# Changing a nanobody against a DUF1801 protein

The target is a DUF1801 domain-containing protein from unclassified Roseateles.

Target sequence: MILTAAKTPDEYIACHRAGSWQRVYAEALRAVVHESAPQLEERLKWGHLVYFNAADEPVLLIRIEPQRLLFGFWQGQRLRHIEPQLRPGGKYQMATLELREGTVLDRAEMLQLVAEAAELGWDQG

Starting nanobody, numbered sequentially along its chain: QVQLQESGGGLVQAGGSLRLTCALSERPRSINAVGWFRQPPGKEREFVASLRLKDGGTHYTDSVKGRFTISRDNAENTLYLQMNSLKTEDTAVYYCAAGVLVGSTTPGDYFYWGQGTQVTVSS

Co-folded model of the target and the binder:
């Protein structure tokens, strides 16, 4: 489902069918981010969820697509020791975890991934 | 969508046994963990046991280890909790739950819940 009218993070999630696998995964990751890095600010930006640090720098994103869900990190290349499936790409040190229906998510790994992402800041490279 | 229904609760004397059953209406591929939680009288819902669907790995809260066994049948849409050597502190409403994160003991990480079945253990 393509979300074109949402104005808030809650509306972004709510525009996807309840119980669809993408929405279920997105809600699970949203909860992980809130638990692991409550200092990050969740916004709807560039058409999807983006989480910003206190310096107003983007840290990570959650983007729902018709066939996949993206969990992307602006410093993601520095996080591949936690999650080797992060795929480098884009500017900066970005890397993205692509989720498909049936991808197994480990809670402890996801919490660690987000906590370390939140501490990296852009000035640390 | 996914609906969970518990059964098998009831009144049992301490030292007795009870088997809880959870029927899942379907199991989409996104469900990776199933488990049992309980809510004792006047307390918050707490973790009891979980099972990882892909490899069968199990985890138990310390107070039930050796007494409770989580399992599923070969029909694949039924989850069980075998409760042996029951104690009065096991009295609670027992809930079946399902989620996408493996390794969680936190109710908030489970998105599908049954309505609960009462287990009362008398002395």
């Amino acid at each position: 489902m393509i979300l074109t009218a949402a104005k808030t993070p809650d509306e972004y999630i709510a525009c996807h069918r309840a119980g669809s696998w993408q929405r279920v995964y997105a809600e699970a990751l949203r909860a992980v981010v809130h638990e692991s890095a409550p200092q990050l600010e969740e916004r709807l930006k560039w058409g999807h969820l983006v989480y910003f640090n206190a310096a107003d720098e983007p840290v990570l994103l959650i983007r729902i697509e018709p066939q996949r869900l993206l969990f992307g990190f602006w410093q993601g290349q520095r996080l591949r020791h936690i999650e080797p499936q992060l795929r480098p790409g884009g500017k900066y040190q970005m890397a993205t975890l692509e989720l498909r229906e049936g991808t197994v998510l480990d809670r402890a790994e996801m919490l660690q991934l987000v906590a370390e992402a939140a501490e990296l800041g852009w000035d640390q490279g | 969508q996914v609906q969970l229904q518990e059964s098998g609760g009831g009144l049992v004397q301490a030292g007795g046994s009870l088997r809880l059953t959870c029927a899942l209406s379907e199991r989409p591929r996104s469900i990776n963990a199933v488990g049992w939680f309980r809510q004792p009288p006047g307390k918050e819902r707490e973790f009891v046991a979980s099972l990882r669907l892909k490899d069968g790995g199990t985890h138990y809260t310390d107070s039930v280890k050796g007494r409770f066994t989580i399992s599923r049948d070969n029909a694949e849409n039924t989850l069980y909790l075998q409760m042996n050597s029951l104690k009065t502190e096991d009295t609670a409403v027992y809930y079946c739950a399902a989620g996408v994160l493996v390794g969680s003991t936190t109710p908030g990480d489970y998105f599908y819940w049954g309505q609960g079945t009462q287990v009362t253990v008398s002395s």

All structures here are computed, and every verdict on binding is a prediction drawn from a modelled interface rather than a measurement.

## Variant 1

What happens when the nanobody takes N to I at position 32 in CDR1 and K to W at position 54 in CDR2?

The modelled interaction gets weaker, so the starting sequence remains the working design. Originally, N32 hydrogen-bonds to the backbone of target T103, and both N32 and K54 rest against target V104. The variant cannot be placed reliably on the target, so its contacts offer no explanation.

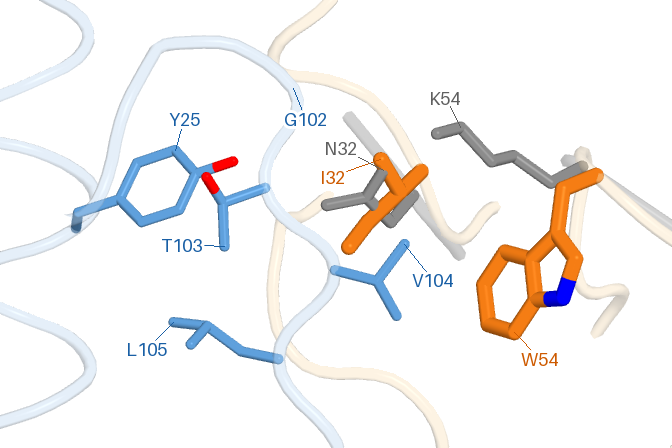
N to I at position 32 and K to W at position 54, with old side chains gray, new ones orange and target residues, including T103 and V104, blue. Only one of the repeated predictions is pictured each time, with dashes for its possible hydrogen bonds; the discussion ignores those that don't recur across predictions.

## Variant 2

How does CDR3 respond to T to R at position 106 with F to T at position 111?

This pair comes out ahead in the prediction and enters the working design. T106 hydrogen-bonds to target R107, whereas R106 forms a salt bridge with target E35, despite lying near the positive R107. F111 lies against target V24, E27 and A28, while the smaller T111 only grazes V24. The salt bridge plausibly outweighs the lost packing, though neither change is tested alone.

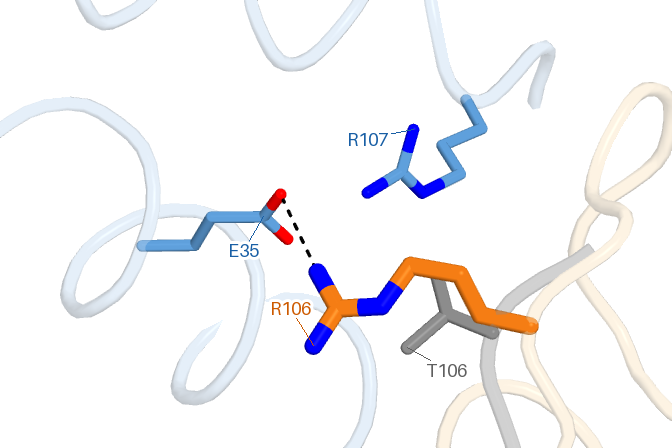
T to R at position 106, with target E35 and R107.

## Variant 3

What follows from S to G at position 30 in CDR1 and S to G at position 104 in CDR3?

The prediction is about level, and the working design keeps both serines. At position 30, packing against target Y25 gives way to a hydrogen bond from the glycine backbone. Position 104 nearly loses touch with target R107, but binder D109 gains packing there. These exchanges may cancel out.

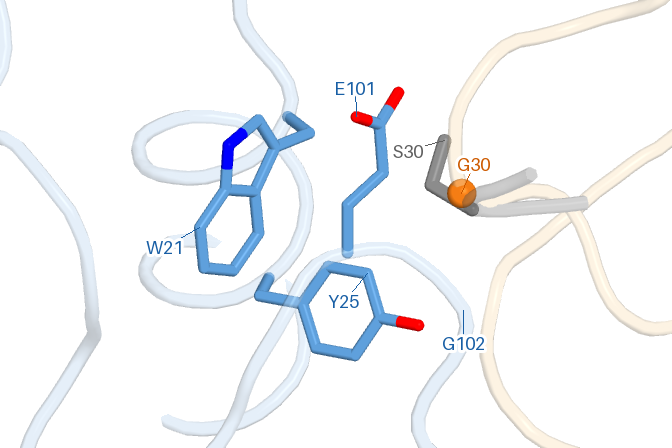
S to G at position 30, with target W21 and Y25.

## Variant 4

Is K to L at position 54, together with S to T at position 104, expected to help or hurt?

It is expected to hurt, and neither change is kept. K54 packs against target V104, which L54 hardly reaches, while position 104 meets target R107 as either serine or threonine. Reduced contact with V104 is a possible cause: a hydrophobic side chain offers little unless it reaches its partner.

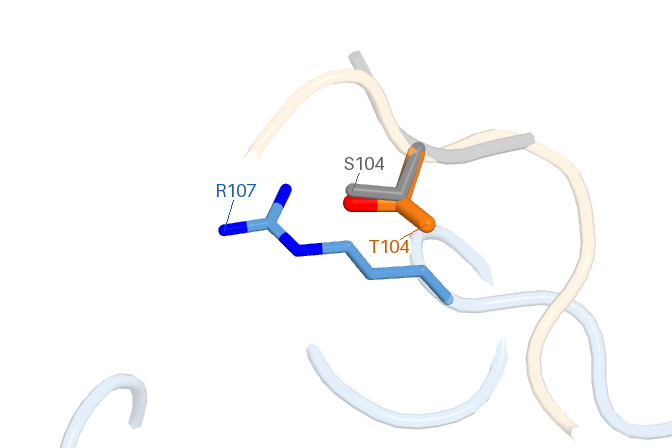
S to T at position 104, with target R107.

## Variant 5

What is the effect of L to N at position 101 and Y to F at position 112, both in CDR3?

The modelled interaction gets much weaker, and the variant is dropped. In the working design, L101 sits against target L105 and R107, while Y112 only brushes target G19 and V24. No dependable pose emerges after the changes. Putting a polar amide in place of leucine's hydrophobic contact seems the likelier cause.

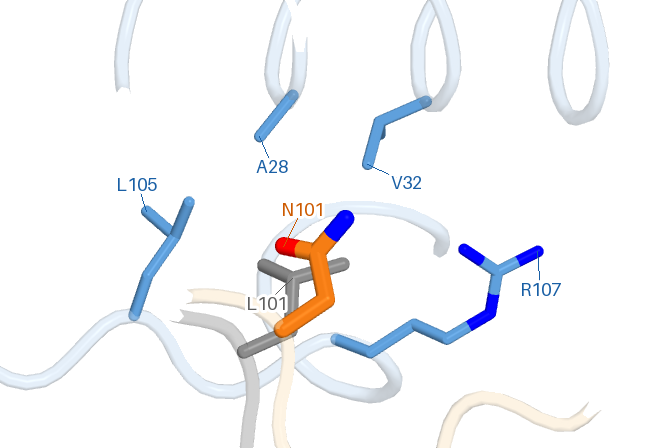
L to N at position 101, with target A28, V32, L105 and R107.

## Variant 6

How does S to D at position 30 fare?

It comes out far behind in the prediction and is set aside. S30 lies against target Y25, but with aspartate the nanobody's placement becomes uncertain. A negative charge may be costly beside this aromatic surface, since a carboxylate is hard to strip of water.

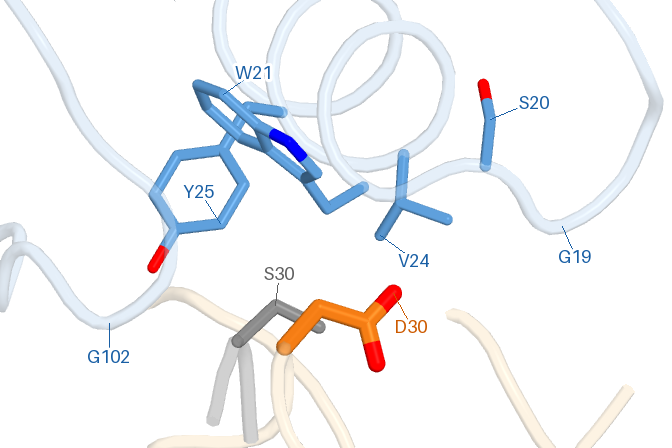
S to D at position 30, with target W21, V24 and Y25.

## Variant 7

What does S to N at position 30 do?

The change is expected to hurt, so serine stays. N30 packs against target W21 and gives up serine's contact with target Y25. The setback is smaller than with aspartate, suggesting that a neutral amide is less disruptive here, though still a poor match for the rings.

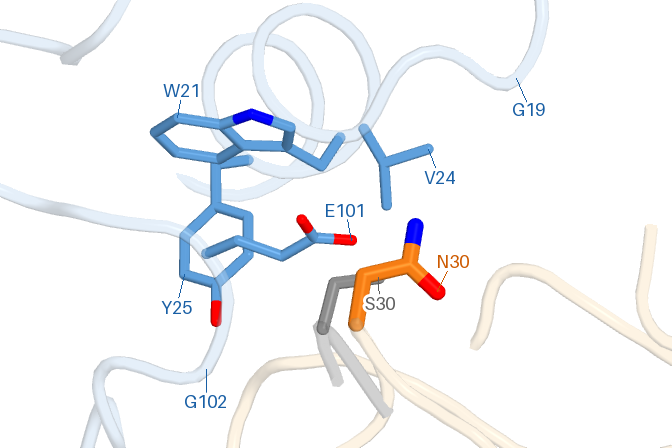
S to N at position 30, with target W21, V24 and Y25.

## Variant 8

Where do V to M at position 100 and L to W at position 101, neighbours in CDR3, leave the design?

They leave it far behind in the prediction and are discarded. V100 normally meets target Y25, and L101 meets target L105 and R107. The variant has no trustworthy pose. Both replacements are hydrophobic but larger, so crowding is a reasonable guess, with neither singled out.

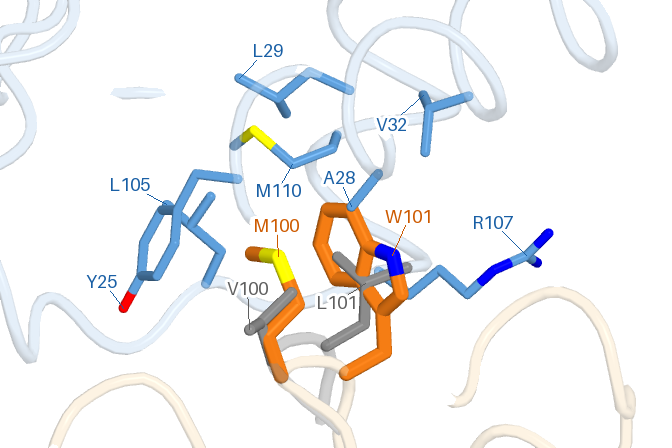
V to M at position 100 and L to W at position 101, with target Y25, V32, L105 and R107.

## Variant 9

What results from combining S to D at position 30 with R to Y at position 106?

The modelled interaction gets much weaker, and the working design stands. The changes replace the serine against target Y25 and the arginine paired with target E35, and the new contacts cannot be established. Tyrosine cannot form a salt bridge, but D30 alone already causes a large setback, so the cost of Y106 is unknown.

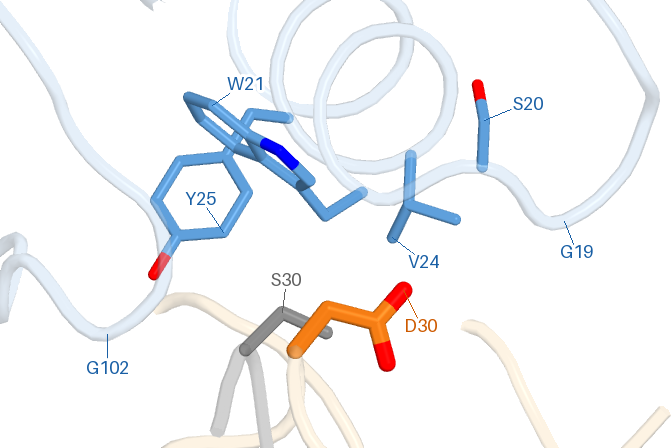
S to D at position 30, with target residues including W21 and Y25.

## Variant 10

How do V to L at position 100 and R to N at position 106 affect the prediction?

Together they are expected to hurt greatly, and both are left out. The working design has V100 against target Y25 and R106 bridging to target E35, whereas the variant settles into no convincing arrangement. Leucine's extra bulk, the missing positive charge or both could be responsible.

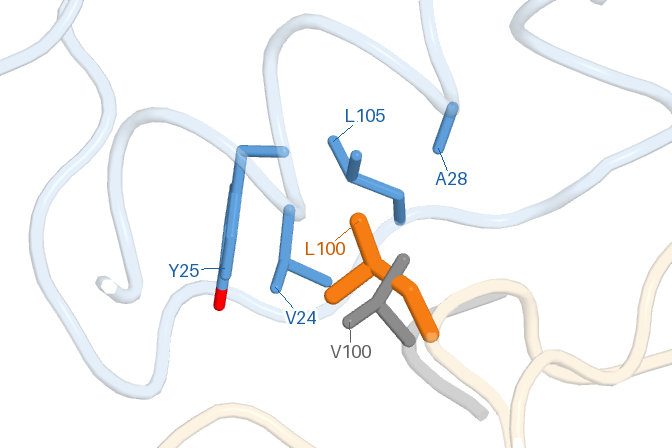
V to L at position 100, with target V24, Y25, A28 and L105.

## Variant 11

What comes of S to K at position 30 alongside S to A at position 104?

The variant comes out behind in the prediction and is not adopted. K30 leaves target Y25 and only skims target E101, while A104 retains little of serine's contact with target R107. Binder L101 gains packing on target V32, and binder R106 on target E35, but these gains apparently fail to compensate.

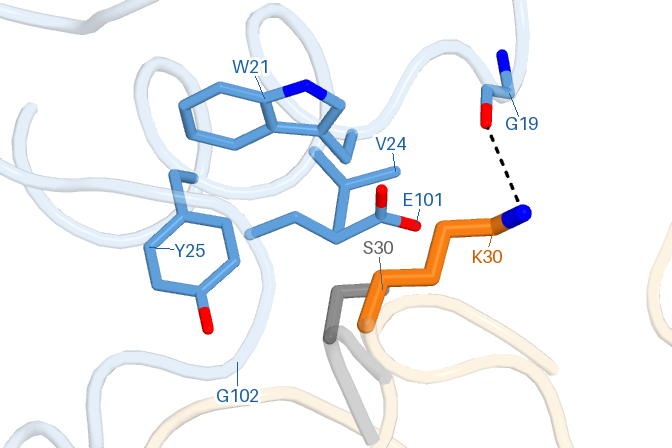
S to K at position 30, with target Y25 and E101.

## Variant 12

Which way does the prediction move with L to F at position 101 and G to S at position 103, both in CDR3?

The modelled interaction gets much weaker, so leucine and glycine remain. L101 rests on target L105 and R107, and G103 lightly touches R107. The variant's pose is too uncertain to interpret. Either a rigid ring or reduced backbone freedom might disturb the intervening binder V102, which hydrogen-bonds to the target backbone.

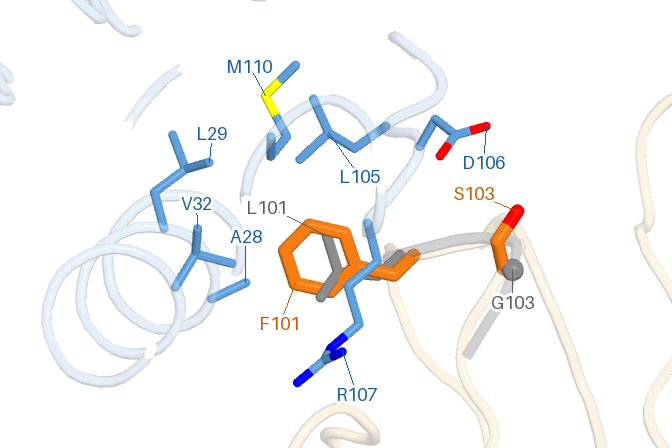
L to F at position 101 and G to S at position 103, with target V32, L105 and R107.

## Variant 13

What happens with A to L at position 33 in CDR1 and K to Y at position 54?

The modelled interaction gets stronger, and both changes join the working design. Position 33 makes no lasting target contact before or after, and Y54 lies against target V104 as lysine does. Elsewhere, binder V100 gains packing on target V24 and binder L101 on target V32, while binder N32 and V102 lose packing on target V104 and D106, respectively. The ring may cover V104 better, or L33 may reposition the loops; their contributions cannot be separated.

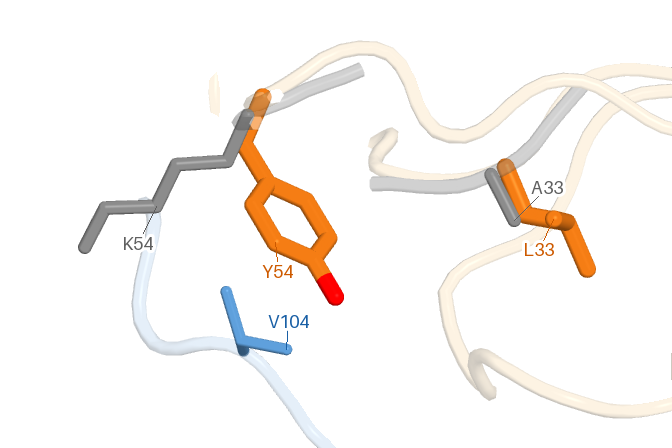
A to L at position 33 and K to Y at position 54, with target V104.

## Variant 14

How does the design fare with L to G at position 101 and Y to W at position 112?

It falls far behind in the prediction, and the pair is rejected. L101 now nestles against target V32, L105 and R107, whereas Y112 has only marginal contact with target G19 and V24. Although the variant cannot be positioned with confidence, removing the leucine side chain probably leaves a gap in the interface.

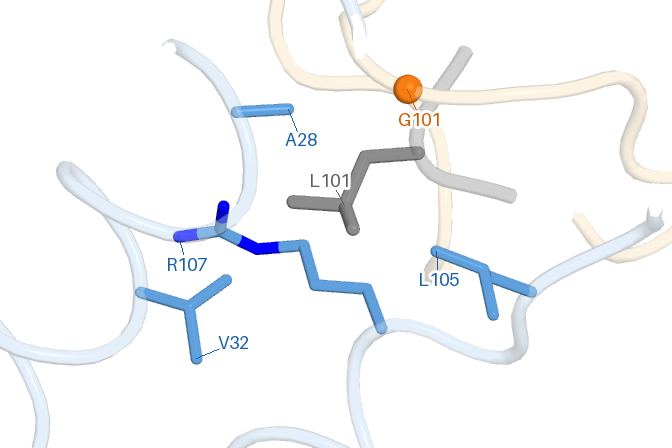
L to G at position 101, with target V32, L105 and R107.

## Variant 15

What is expected from N to L at position 32 with Y to F at position 54?

The predicted interaction is essentially unchanged, and the working design stays as it is. L32 trades asparagine's hydrogen bond to the target T103 backbone for packing on target G102 and V104. Binder R29 also loses its hydrogen bond to the target E101 backbone. F54 still meets V104, suggesting that tyrosine's hydroxyl is dispensable.

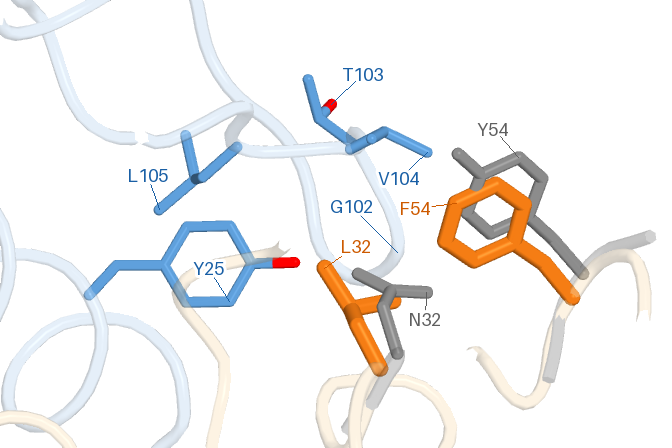
N to L at position 32 and Y to F at position 54, with target G102, T103 and V104.

## Variant 16

What does N to L at position 32 do by itself?

The prediction again holds about steady, so N32 is retained. The hydrogen bond to target T103 is once more exchanged for packing on target G102 and V104. Polar and hydrophobic contacts appear to be of similar value beside this target loop.

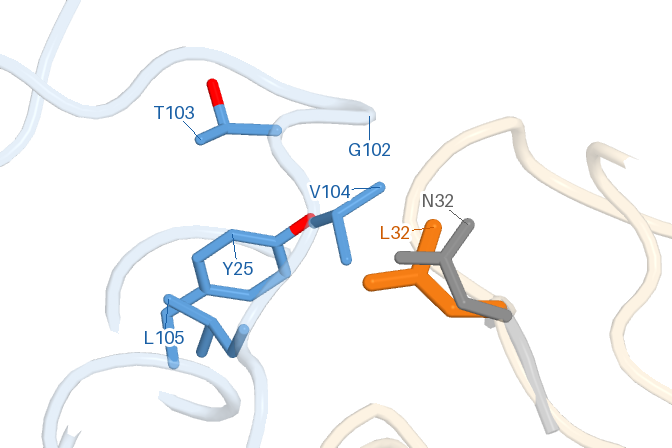
N to L at position 32, with target G102, T103 and V104.

## Variant 17

How does L to F at position 101 perform as a single change?

It is expected to hurt badly, and leucine is kept. F101 preserves the contacts with target V32, L105 and R107 and adds target A28, L29 and M110. In CDR1, binder P28 gains packing on target W21 and V24, and S30 hydrogen-bonds to the W21 backbone, while R29 loses its bond to the target E101 backbone. The contacts do not readily explain so large a setback. The ring may force a less favorable fit despite touching more of the target.

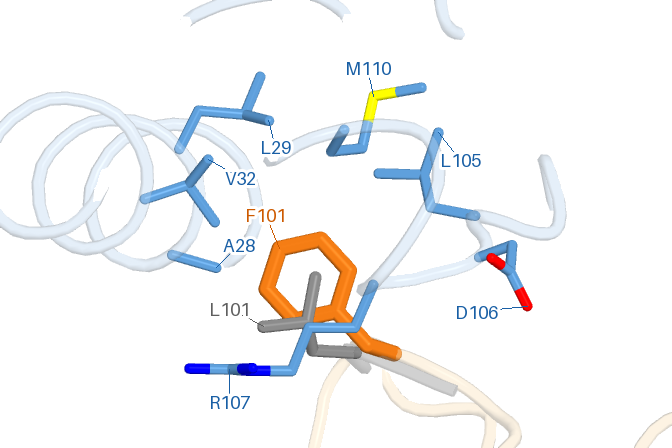
L to F at position 101, with target A28, L29, V32, L105, R107 and M110.

## Variant 18

What is the result of S to M at position 30?

Methionine comes out ahead in the prediction and is carried forward. Where serine meets only target Y25, M30 spreads across target W21, V24 and Y25. Binder R29 now hydrogen-bonds to target E101 through its own backbone, replacing its earlier bond to the E101 backbone. A flexible, nonpolar side chain probably suits this helical patch better than aspartate, asparagine or lysine does.

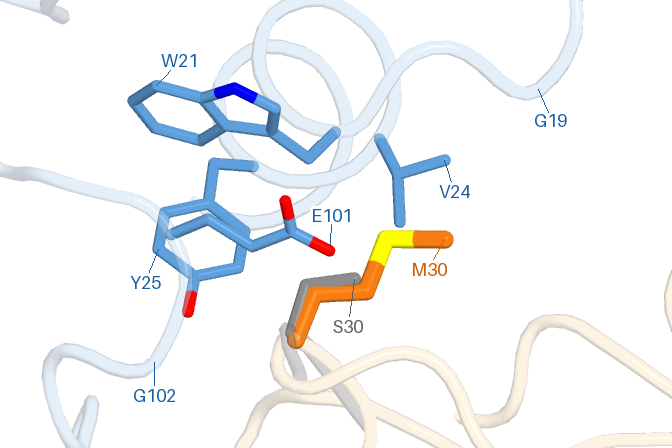
S to M at position 30, with target W21, V24 and Y25.

## The resulting design

The best design overall comes out far ahead of the start in the prediction, with a confidently modelled interface. It carries S to M at position 30, A to L at position 33, K to Y at position 54, T to R at position 106 and F to T at position 111.

Final sequence: QVQLQESGGGLVQAGGSLRLTCALSERPRMINLVGWFRQPPGKEREFVASLRLYDGGTHYTDSVKGRFTISRDNAENTLYLQMNSLKTEDTAVYYCAAGVLVGSTRPGDYTYWGQGTQVTVSS

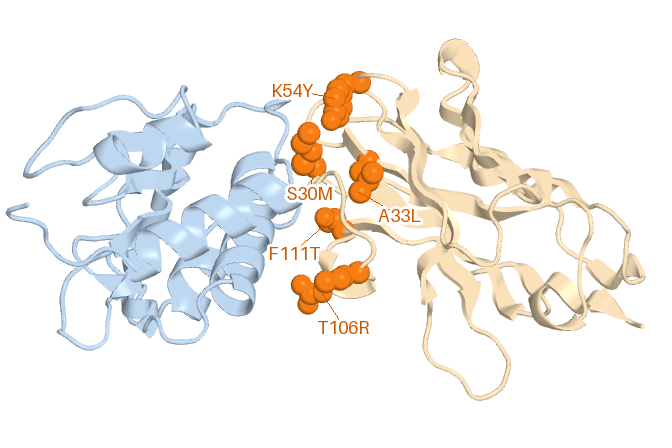
The whole final complex, with the target pale blue, the binder pale orange and side chains that differ from the start as orange spheres.

## What this target wants from a binder

The predictions favor modestly sized aliphatic residues in CDR3: V100 against target V24 and Y25, and L101 against target V32, L105 and R107. Beside them, binder V102 rests on target V104 and pairs its backbone with those of L105 and R107. Salt bridges join binder R106 to target E35 and binder D109 to target R107.

In CDR1, the predictions favor methionine at position 30 over the target's W21, V24 and Y25 patch, while binder R29 holds target E101. Position 32 accepts asparagine or leucine. In CDR2, tyrosine or phenylalanine at position 54 appears to suit target V104, at least alongside binder L33.

The predictions argue against charged or amide side chains at position 30 and against replacing L101, even with a ring that makes more contacts. Enlarging V100 or giving up R106 also looks unfavorable, although that evidence comes only from paired changes.